Reading a nanobody interface with mussel POP5

The starting design is a 116-residue nanobody (VHH) modelled against ribonuclease P/MRP protein subunit POP5 from Mytilus. Every structure and binding outcome here comes from computation, and none is measured.

Target sequence: MVRFKNRYLVCEVVTESRKPEFTQMDFLHCLKDAVSKYHGDYGTGSIMTSLFVKYFNQETGIIIVRVKRGCHLMIQSTLTFMTKVKDCEVMLHTIHIGGTLKSCQKFLIRYHQKQLAISLKQCKTKEEKTVVGKAVKRSDAIVKASNLKKLELNILSDVTWHEYEIQRY

Starting nanobody: QVQLQESGGGLVQPGGSLRLSCAASGDISSIYNMGWYRQSPGKQRELVATIDSSGYKWHVYSVKGRFTISRENAKNAWYLQMNSLKPEDTGVYYCHAGHYDYDESWGQGTQVTVSS

Backbone model:
């Protein structure tokens, strides 16, 4: 049995009518403010040095938040109470909690496969079925290839988010 | 490897001021969060203030309005300006850096004593 220092919360961002228009940094700052608002100084002091956004994909609305073990339930509840990030109204829900980024990757690949399979059942035309069918096959190939390095993104600056990670190659 | 060195501690009367400094050296490119902790006699180490790479600041409630964290990128340094000091602020102050790779760095600590 391995005891991990951190927990990773996989969170889905739902917005009313458009993609999230905030950055990874905007989200992190709003989350820190929300922890302060809902949990006071004790809560804030417990997480301020361990709380980090490891991944944000604006296309899928998936965010991965890292926090020290033992503080992850406080973060999960805080996410539930948040209704805004900057000027964007949001609904945030934790869909997975893992001890490693690899656990989160495995979950996300299966989660996306499930979502695409549901979409395939709703398709009415051959063209729709072909497009979704190709997406399902691609997702399965990604699971086998295990491409988690993209999830190591940890940029706090909008301009250099992916560029920081690229420097490691 | 990152090395952190504090300075600026000392003995001061209640109502006085001190400015703590932390200088970082080594491979500083991985630092995303900088801060100050303190440990009073008989108590656990507590977070006092932080500043992240974008300039977002946080201060514990008991020091708001009295302490201010800041950073100076050109010198790879961050500071804690401590005003209106109280006996309750007495303790060893440690500078702290959080790294992208889940590691953290600590200074050796500097004593701050607020006493009549």
């Amino acid at each position: 049995m391995v005891r991990f220092k951190n927990r990773y919360l996989v969170c889905e961002v739902v917005t009313e009518s458009r993609k999230p228009e905030f950055t990874q940094m905007d989200f992190l700052h709003c989350l820190k403010d929300a922890v302060s608002k809902y949990h006071g100084d004790y809560g804030t002091g417990s997480i301020m040095t361990s709380l980090f956004v490891k991944y944000f994909n604006q296309e899928t609305g998936i965010i991965i938040v890292r926090v020290k073990r033992g503080c992850h339930l406080m973060i999960q509840s805080t996410l539930t109470f948040m209704t805004k990030v900057k000027d964007c109204e949001v609904m945030l829900h934790t869909i997975h909690i893992g001890g490693t980024l690899k656990s989160c990757q495995k979950f996300l690949i299966r989660y996306h496969q499930k979502q695409l399979a549901i979409s395939l059942k709703q398709c009415k035309t051959k063209e729709e079925k072909t497009v979704v069918g190709k997406a399902v096959k691609r997702s399965d190939a990604i699971v086998k290839a295990s491409n988690l390095k993209k999830l190591e993104l940890n940029i706090l600056s909008d301009v250099t988010w992916h560029e920081y990670e690229i420097q490691r190659y | 490897q990152v090395q952190l060195q504090e300075s600026g501690g000392g003995l001061v009367q209640p109502g006085g001021s001190l400015r703590l400094s932390c200088a970082a050296s080594g491979d500083i490119s991985s630092i995303y969060n900088m801060g100050w902790y303190r440990q009073s006699p008989g108590k656990q180490r507590e977070l006092v203030a932080t500043i992240d790479s974008s300039g977002y600041k946080w201060h514990v409630y008991s020091v708001k309005g009295r302490f201010t964290i800041s950073r100076e990128n050109a010198k790879n340094a961050w500071y804690l300006q401590m005003n209106s000091l109280k006996p309750e602020d007495t303790g060893v102050y440690y500078c702290h850096a959080g790294h992208y790779d889940y590691d953290e760095s600590w200074g050796q600590g500097t004593q701050v004593t607020v006493s009549s």

Numbering runs sequentially along each chain, without an antibody scheme. The binder's CDR2 lies against a helical surface of the target. Asp52, Ser54 and Tyr56 meet target His29, Lys32 and Asp33, while Thr50 and Trp58 cover target Met48. Framework residues Tyr37, Leu47, Val60 and Tyr61 line the target stretch from Asp41 to Thr49. Tyr32 in CDR1, with Tyr100 and Tyr102 in CDR3, reaches the target's strands at Phe52 and Arg66. This design is the first baseline against which variants are judged.

Q: Binder Ser54 hydrogen-bonds to target His29, and Tyr100 rests on target Phe52. What happens with S54M and Y100H together?

A: The pair is predicted to be tolerated, and the baseline stays. Met54 leans on target Met25, while His100 keeps the Phe52 contact and adds a backbone hydrogen bond to target Arg66. The new contacts may roughly offset the lost bond.

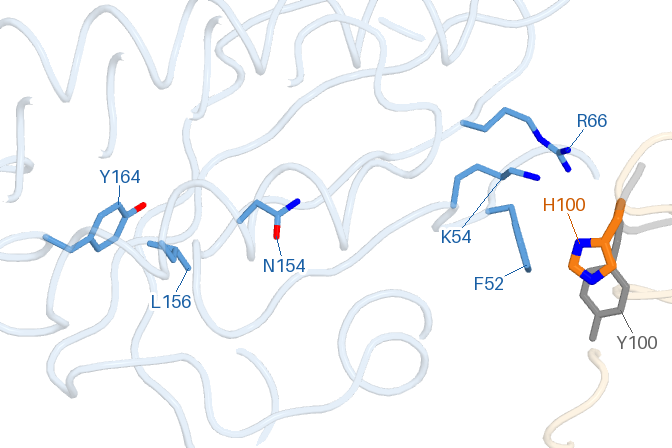
Y100H near target Phe52, Lys54 and Arg66, with the old side chain gray, the new one orange and target residues blue. Throughout, dashed lines are the polar contacts of just the one model drawn; the text follows the consensus of the predictions, so the two can differ.

Q: Binder Asp52 hydrogen-bonds to target His29 and forms a salt bridge with target Lys32. What does D52Q do?

A: It is predicted to impair binding severely, and the complex cannot be modelled reliably. Glutamine is longer and uncharged, so this spot probably favors a short acidic side chain.

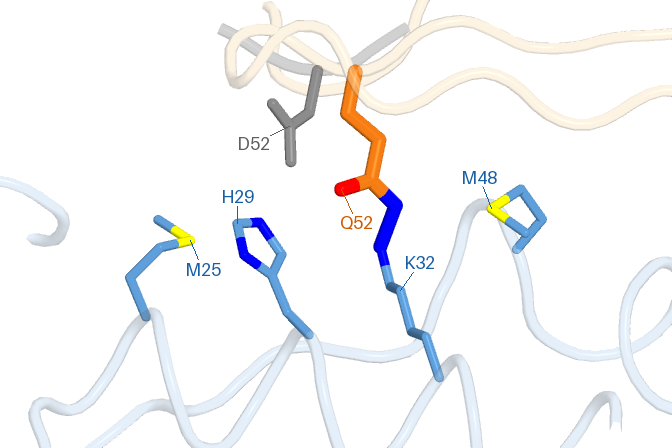
D52Q beside target Met25, His29, Lys32 and Met48.

Q: Binder Asn33 only grazes target Lys32, Met48 and Thr49. How does N33L fare?

A: It scores level with the baseline and is not kept. Leu33 settles against target Thr49, but the binder loses Tyr37's hydrogen bond to that residue and the contacts of Asp52 and Tyr56 with target Lys32. Added packing seems to balance those losses.

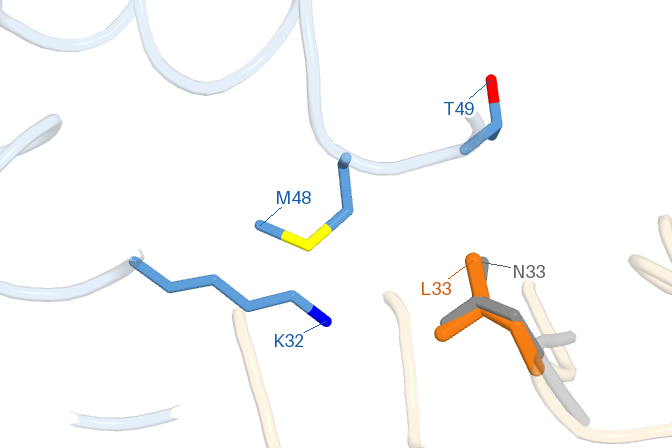
N33L beside target Lys32, Met48 and Thr49.

Q: Binder Tyr32 lies on target Phe52 and hydrogen-bonds to Arg66 and the Thr49 backbone. Tyr56 lies along target His29 and Lys32 and bonds to Asp33. What follows from Y32K with Y56E?

A: The predicted effect is strongly negative, with no dependable placement of the binder. Both rings are gone, and the new charges could be repelled, lysine by target Arg66 and glutamate by target Asp33. Either mutation could be responsible.

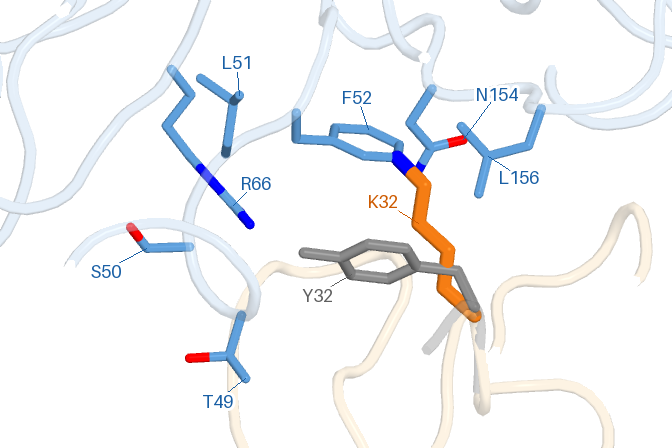
Y32K laid onto the baseline pose, near target Thr49, Phe52 and Arg66.

Q: Binder Thr50 touches target Met48, and Tyr56 spans target His29, Lys32 and Asp33. What about T50V with Y56N?

A: Predicted binding is much weaker, and the pose is uncertain. Valine roughly preserves threonine's shape, whereas asparagine covers far less helix than tyrosine. That casts suspicion on Y56N without clearing T50V.

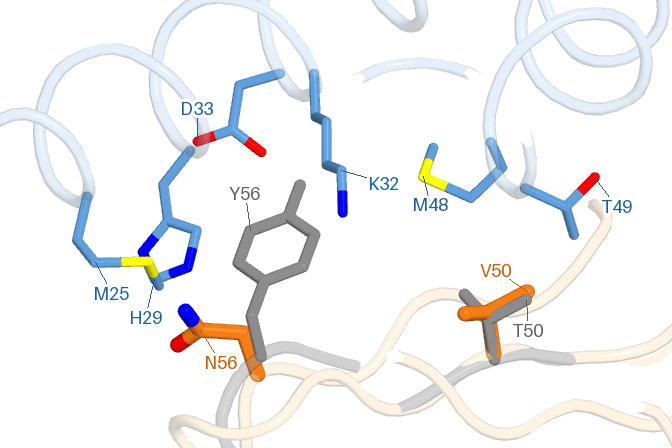
Y56N and T50V laid onto the baseline pose, near target His29, Lys32, Asp33 and Met48.

Q: Binder His99, in CDR3, makes only glancing contact with target Arg66. What does H99Y do?

A: It is predicted to improve binding greatly and becomes the baseline. Tyr99 itself has no consistent partner, but the binder repositions. Tyr32 and Tyr102 gain hydrogen bonds to the backbones of target Leu51 and Ser50, and Asn33 meets target Thr49 as Tyr37 leaves it. The benefit may be indirect, through loop shape, since no contact at position 99 explains it.

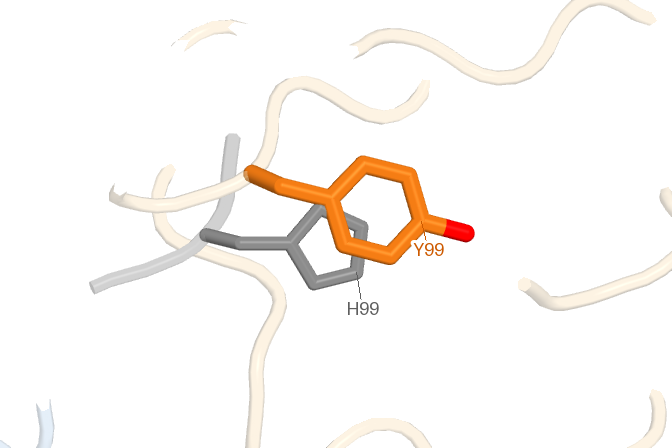
H99Y, with no target residue near enough to be drawn.

Q: Binder Tyr56 now lies over target His29, Lys32 and Asp33, bonding to the last through both side chain and backbone. How does Y56R compare?

A: It scores far below the baseline. In an altered pose, Arg56 touches target Lys32 and forms a salt bridge with Asp33, and binder Lys64 pairs with target Asp41. However, position 56 loses target His29, and Tyr102 loses its bond to target Arg66. Charge pairing apparently cannot replace tyrosine's combination of flat ring and hydroxyl.

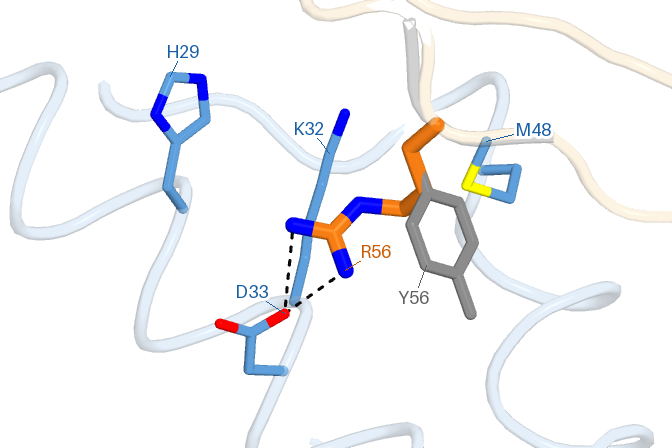
Y56R near target His29, Lys32 and Asp33, with the old binder laid onto the new pose.

Q: Binder Ser54 touches target Met25 and bonds to His29, while Tyr99 has no regular partner. What comes of S54G with the reversal Y99H?

A: Predicted binding is stronger, and this variant becomes the baseline. Gly54 hardly reaches the target, and His99 bonds through its backbone to target Arg66. As the binder adjusts, Tyr32 regains its bonds to target Thr49 and Arg66, and Tyr37 its bond to Thr49. Only S54G now separates this design from the start, so glycine accounts for the net gain, perhaps by easing the CDR2 turn.

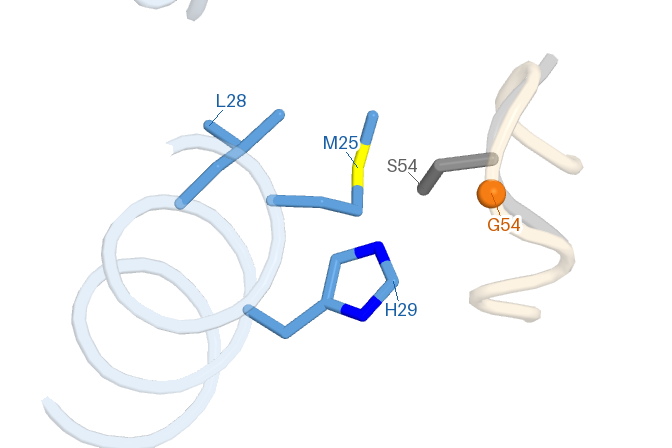
S54G beside target Met25, Leu28 and His29.

Q: Binder Asn33 skims target Met48 and Thr49, Tyr56 covers target His29, Lys32 and Asp33, Trp58 covers target Thr44, Gly45 and Met48, and Tyr100 rests on target Phe52. What do N33Q, Y56N, W58H and Y100E do together?

A: They are predicted to be highly damaging, and no trustworthy pose emerges. Shrinking three large aromatics probably removes too much contact surface, though the individual effects cannot be separated.

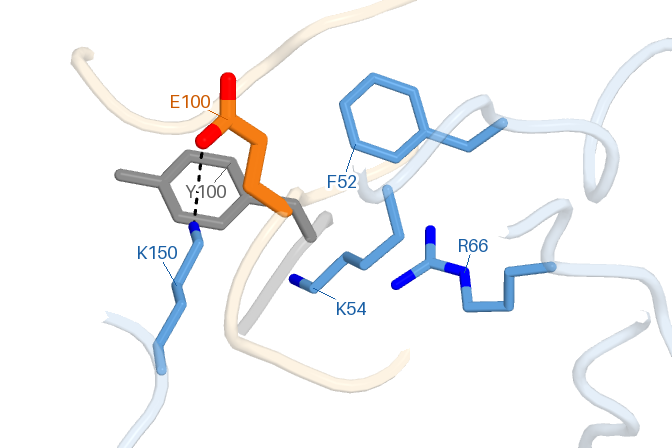
Y100E near target Phe52, Lys54 and Arg66.

Q: Binder Tyr32 engages target Thr49, Phe52 and Arg66. Gly54 sits loosely by target Met25 and His29, Gly98 by target Thr49, and Asp103 bonds to target Asn6. What about Y32W, G54S, G98L and D103E?

A: The predicted effect is negative and large. Trp32 keeps target Phe52 and bonds to the Leu51 backbone, but loses Arg66. Ser54 recovers its target His29 bond, Leu98 touches target Thr49, and Glu103 finds no lasting partner. The added bulk may push the binder out of register, since Tyr37 leaves target Thr49 and Thr50 leaves target Met48.

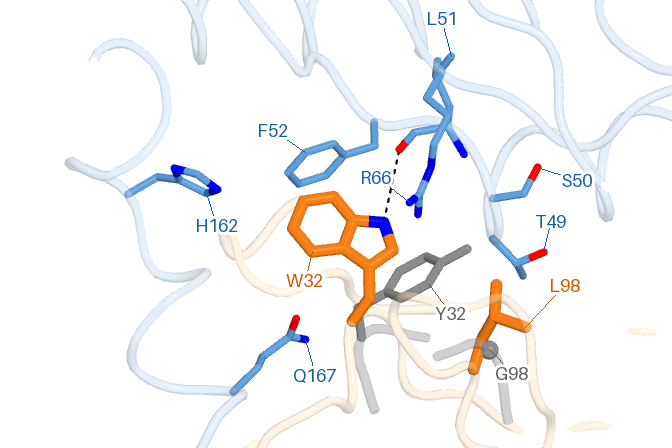
Y32W and G98L near target Thr49, Leu51, Phe52 and Arg66.

Q: Binder Trp58 covers target Thr44, Gly45 and Met48, and Tyr100 rests on target Phe52 with backbone bonds to Lys54 and Arg66. Tyr102 now lacks a stable partner, and Asp103 bonds to target Asn6. What do W58Y, Y100K, Y102V and D103A do?

A: The set is predicted to be advantageous and becomes the baseline. Tyr58 still covers target Thr44 and Met48 and adds hydrogen bonds to Ser36 and Asp41. Lys100 keeps target Phe52 and the backbone bond to Arg66. With the binder reseated, Val102 meets target Phe4 and Asn6, Ala103 meets target Met1 and Arg3, and Tyr32 moves its Thr49 bond to target Leu51. The new hydroxyl and a closer fit to the target's N-terminus may both help, but no mutation is isolated.

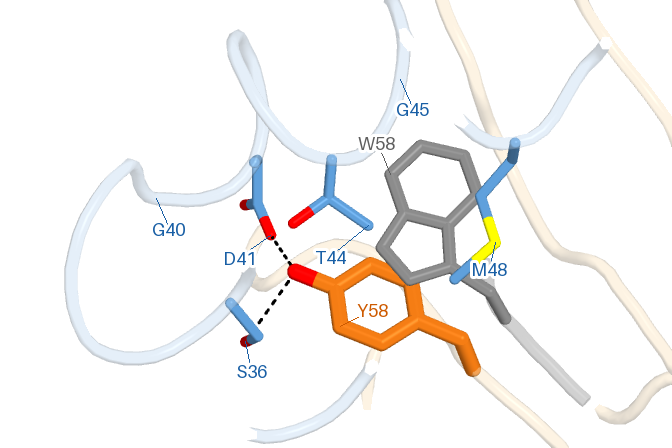
W58Y among target Ser36, Asp41, Thr44 and Met48.

Q: Binder Tyr32 engages target Leu51, Phe52 and Arg66, and Gly54 hovers near target Met25 and His29. Tyr56 lies along the helix and bonds to target Asp33, and Asp101 bonds through its backbone to target Arg66. What follows from Y32H, G54P, Y56F and D101G?

A: This variant scores far below the baseline. His32 retains only target Phe52, Phe56 keeps its packing but loses the Asp33 bond, and Gly101 loses the Arg66 bond. Pro54 touches target Met25, His29 and Tyr164, and CDR1 meets target Trp161 in a changed pose. The new contacts seem a poor trade for the lost hydrogen bonds.

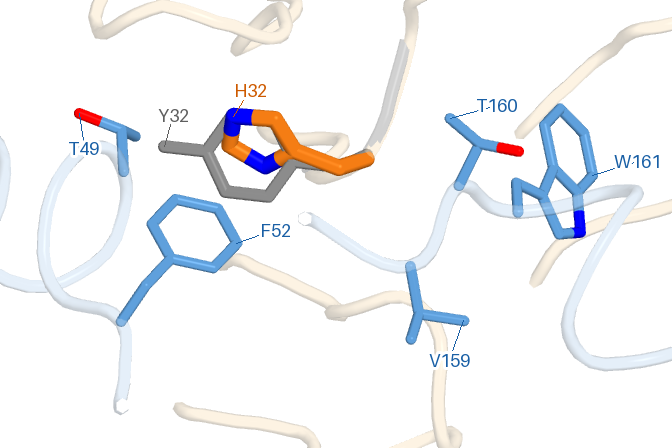
Y32H near target Thr49, Phe52 and Trp161, with the old binder laid onto the new pose.

Q: Binder Asn33 now bonds to the backbone of target Met48, and Lys100 contacts target Phe52 and Arg66. Val102 touches target Phe4 and Asn6, and Ala103 touches target Met1 and Arg3. How do N33L, K100Y, V102Y and A103G fare?

A: Predicted binding is weaker. Leu33 lies against target Met48 and Thr49 without the hydrogen bond, and Tyr100 makes the same contacts as lysine. Tyr102 reaches target Asn6, Arg66 and the Phe4 backbone, but Gly103 scarcely engages. Binder Val2 loses target Met1, and Tyr32 loses target Leu51. A looser hold on the N-terminus may be part of the cost.

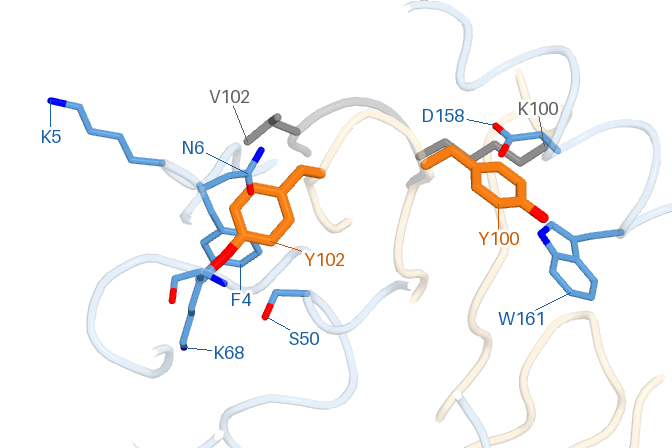
V102Y and K100Y with target Phe4, Asn6, Ser50 and Lys68, the old binder laid onto the new pose.

Q: Binder Asp52 holds target His29 and Lys32, and Tyr58 bonds to target Ser36 and Asp41. Gly98 and Ser105 merely brush target Thr49 and Met1, respectively. What about D52P, Y58R, G98N and S105D?

A: The combination is predicted to impair binding heavily, leaving the binder's position unresolved. Losing the acid at 52 is a plausible cause, given D52Q, although the other mutations may contribute.

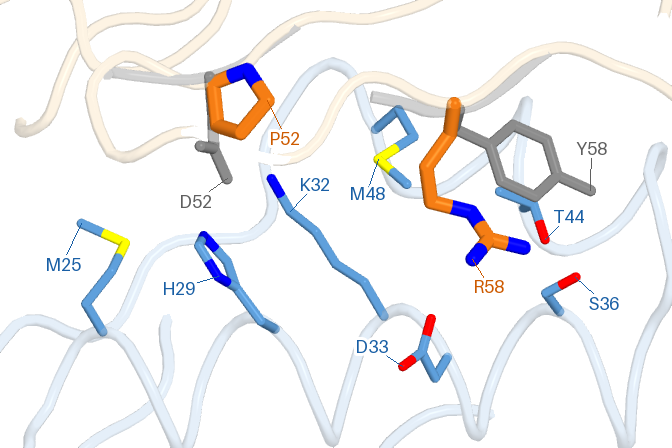
Y58R and D52P laid onto the baseline pose, near target His29, Lys32, Ser36 and Met48.

Q: Binder Asn33 bonds to target Met48, Asp52 to target His29 and Lys32, and Tyr58 to target Ser36 and Asp41, while Ser53 grazes target Met25. What do N33Q, D52F, S53G and Y58R do?

A: Their predicted effect is sharply negative, and the modelled complex is unreliable. Phenylalanine cannot supply the aspartate's polar bonds, and Arg58 would bring positive charge near target Lys32. Either could contribute, and Arg58 is never seen with Asp52 intact.

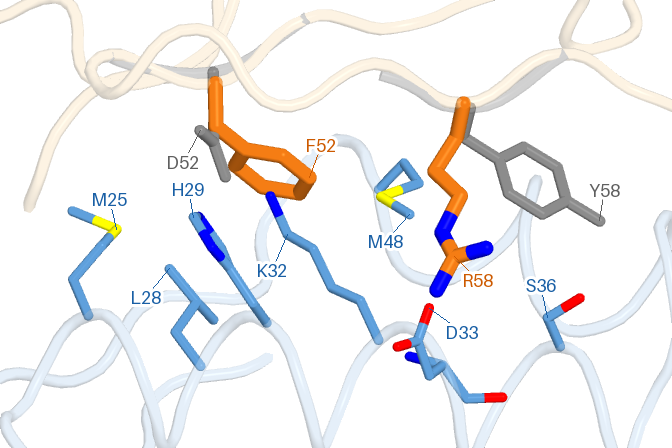
Y58R and D52F laid onto the baseline pose, near target His29, Lys32, Asp33 and Met48.

Q: Binder Tyr56 covers target His29, Lys32 and Asp33, and Lys100 contacts target Phe52 and Arg66. Val102 touches target Phe4 and Asn6, and Ser105 just reaches target Met1. What happens with Y56K, K100R, V102I and S105G?

A: Predicted binding is far weaker, and the binder docks in a different way. Lys56 lands on target Thr83, Arg100 skims target Gly40, and Ile102 and Gly105 have no consistent contacts. Loss of Tyr56 is the likeliest cause, given Y56R.

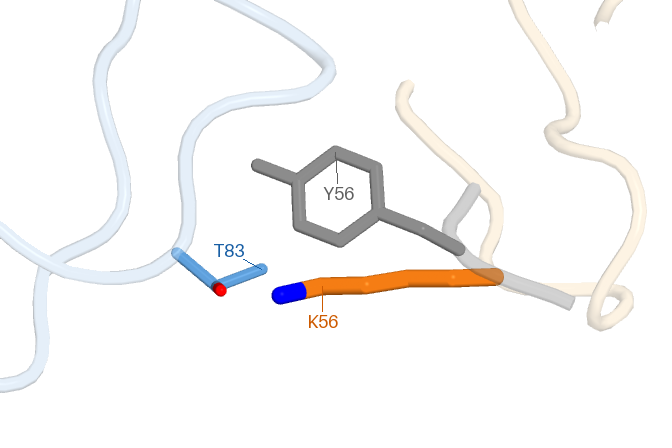
Y56K beside target Thr83, with the old binder laid onto the new pose.

Q: Binder Tyr32 engages target Leu51, Phe52 and Arg66, and Asp52 pairs with target His29 and Lys32. How does Y32A with D52N compare?

A: The pair is predicted to be very damaging, with no credible pose. Alanine removes the ring and hydroxyl, while asparagine keeps aspartate's size but drops its charge. The grip on both strand and helix probably suffers, in unknown shares.

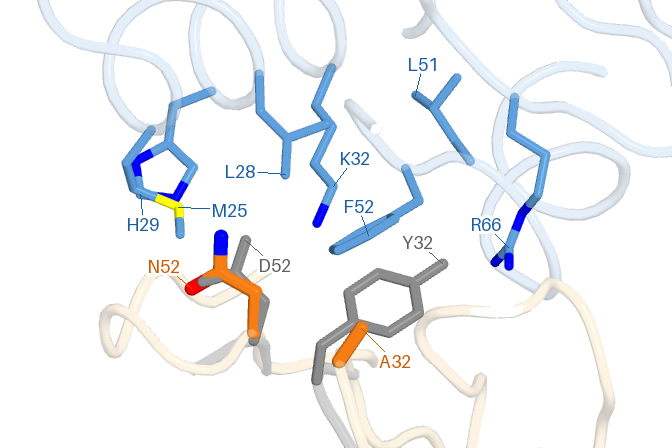
Y32A and D52N laid onto the baseline pose, near target His29, Lys32, Phe52 and Arg66.

The best design overall carries S54G, W58Y, Y100K, Y102V and D103A. It scores far above the start, and its interface is predicted with confidence.

Final nanobody: QVQLQESGGGLVQPGGSLRLSCAASGDISSIYNMGWYRQSPGKQRELVATIDSGGYKYHVYSVKGRFTISRENAKNAWYLQMNSLKPEDTGVYYCHAGHKDVAESWGQGTQVTVSS

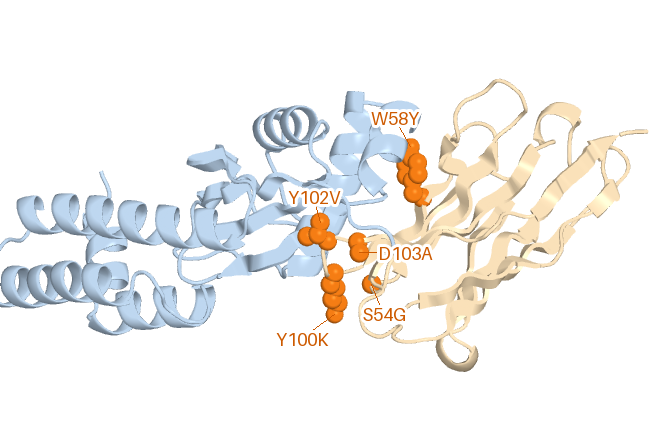
The whole final complex, with the target pale blue, the binder pale orange and side chains that differ from the start as orange spheres.

On the target's helical surface, the predictions favor a short acid at binder position 52, facing His29 and Lys32, and a tyrosine at 56, reaching Asp33. Single mutations support both choices. They also favor glycine at 54 and an aromatic at 58 over target Thr44 and Met48, where tyrosine can bond to Ser36 and Asp41.

On the strands, they favor binder Tyr32 against target Leu51, Phe52 and Arg66, though it is only ever changed alongside other residues. Position 100 accepts tyrosine, histidine or lysine. In the best design, CDR3 holds target Arg66 through its backbone, Glu104 pairs with target Lys68, and the compact, nonpolar Val102 and Ala103 fit the target's N-terminus. The changes to avoid are neutralizing Asp52 and replacing Tyr56 or Tyr32, even when the substitute offers a new contact.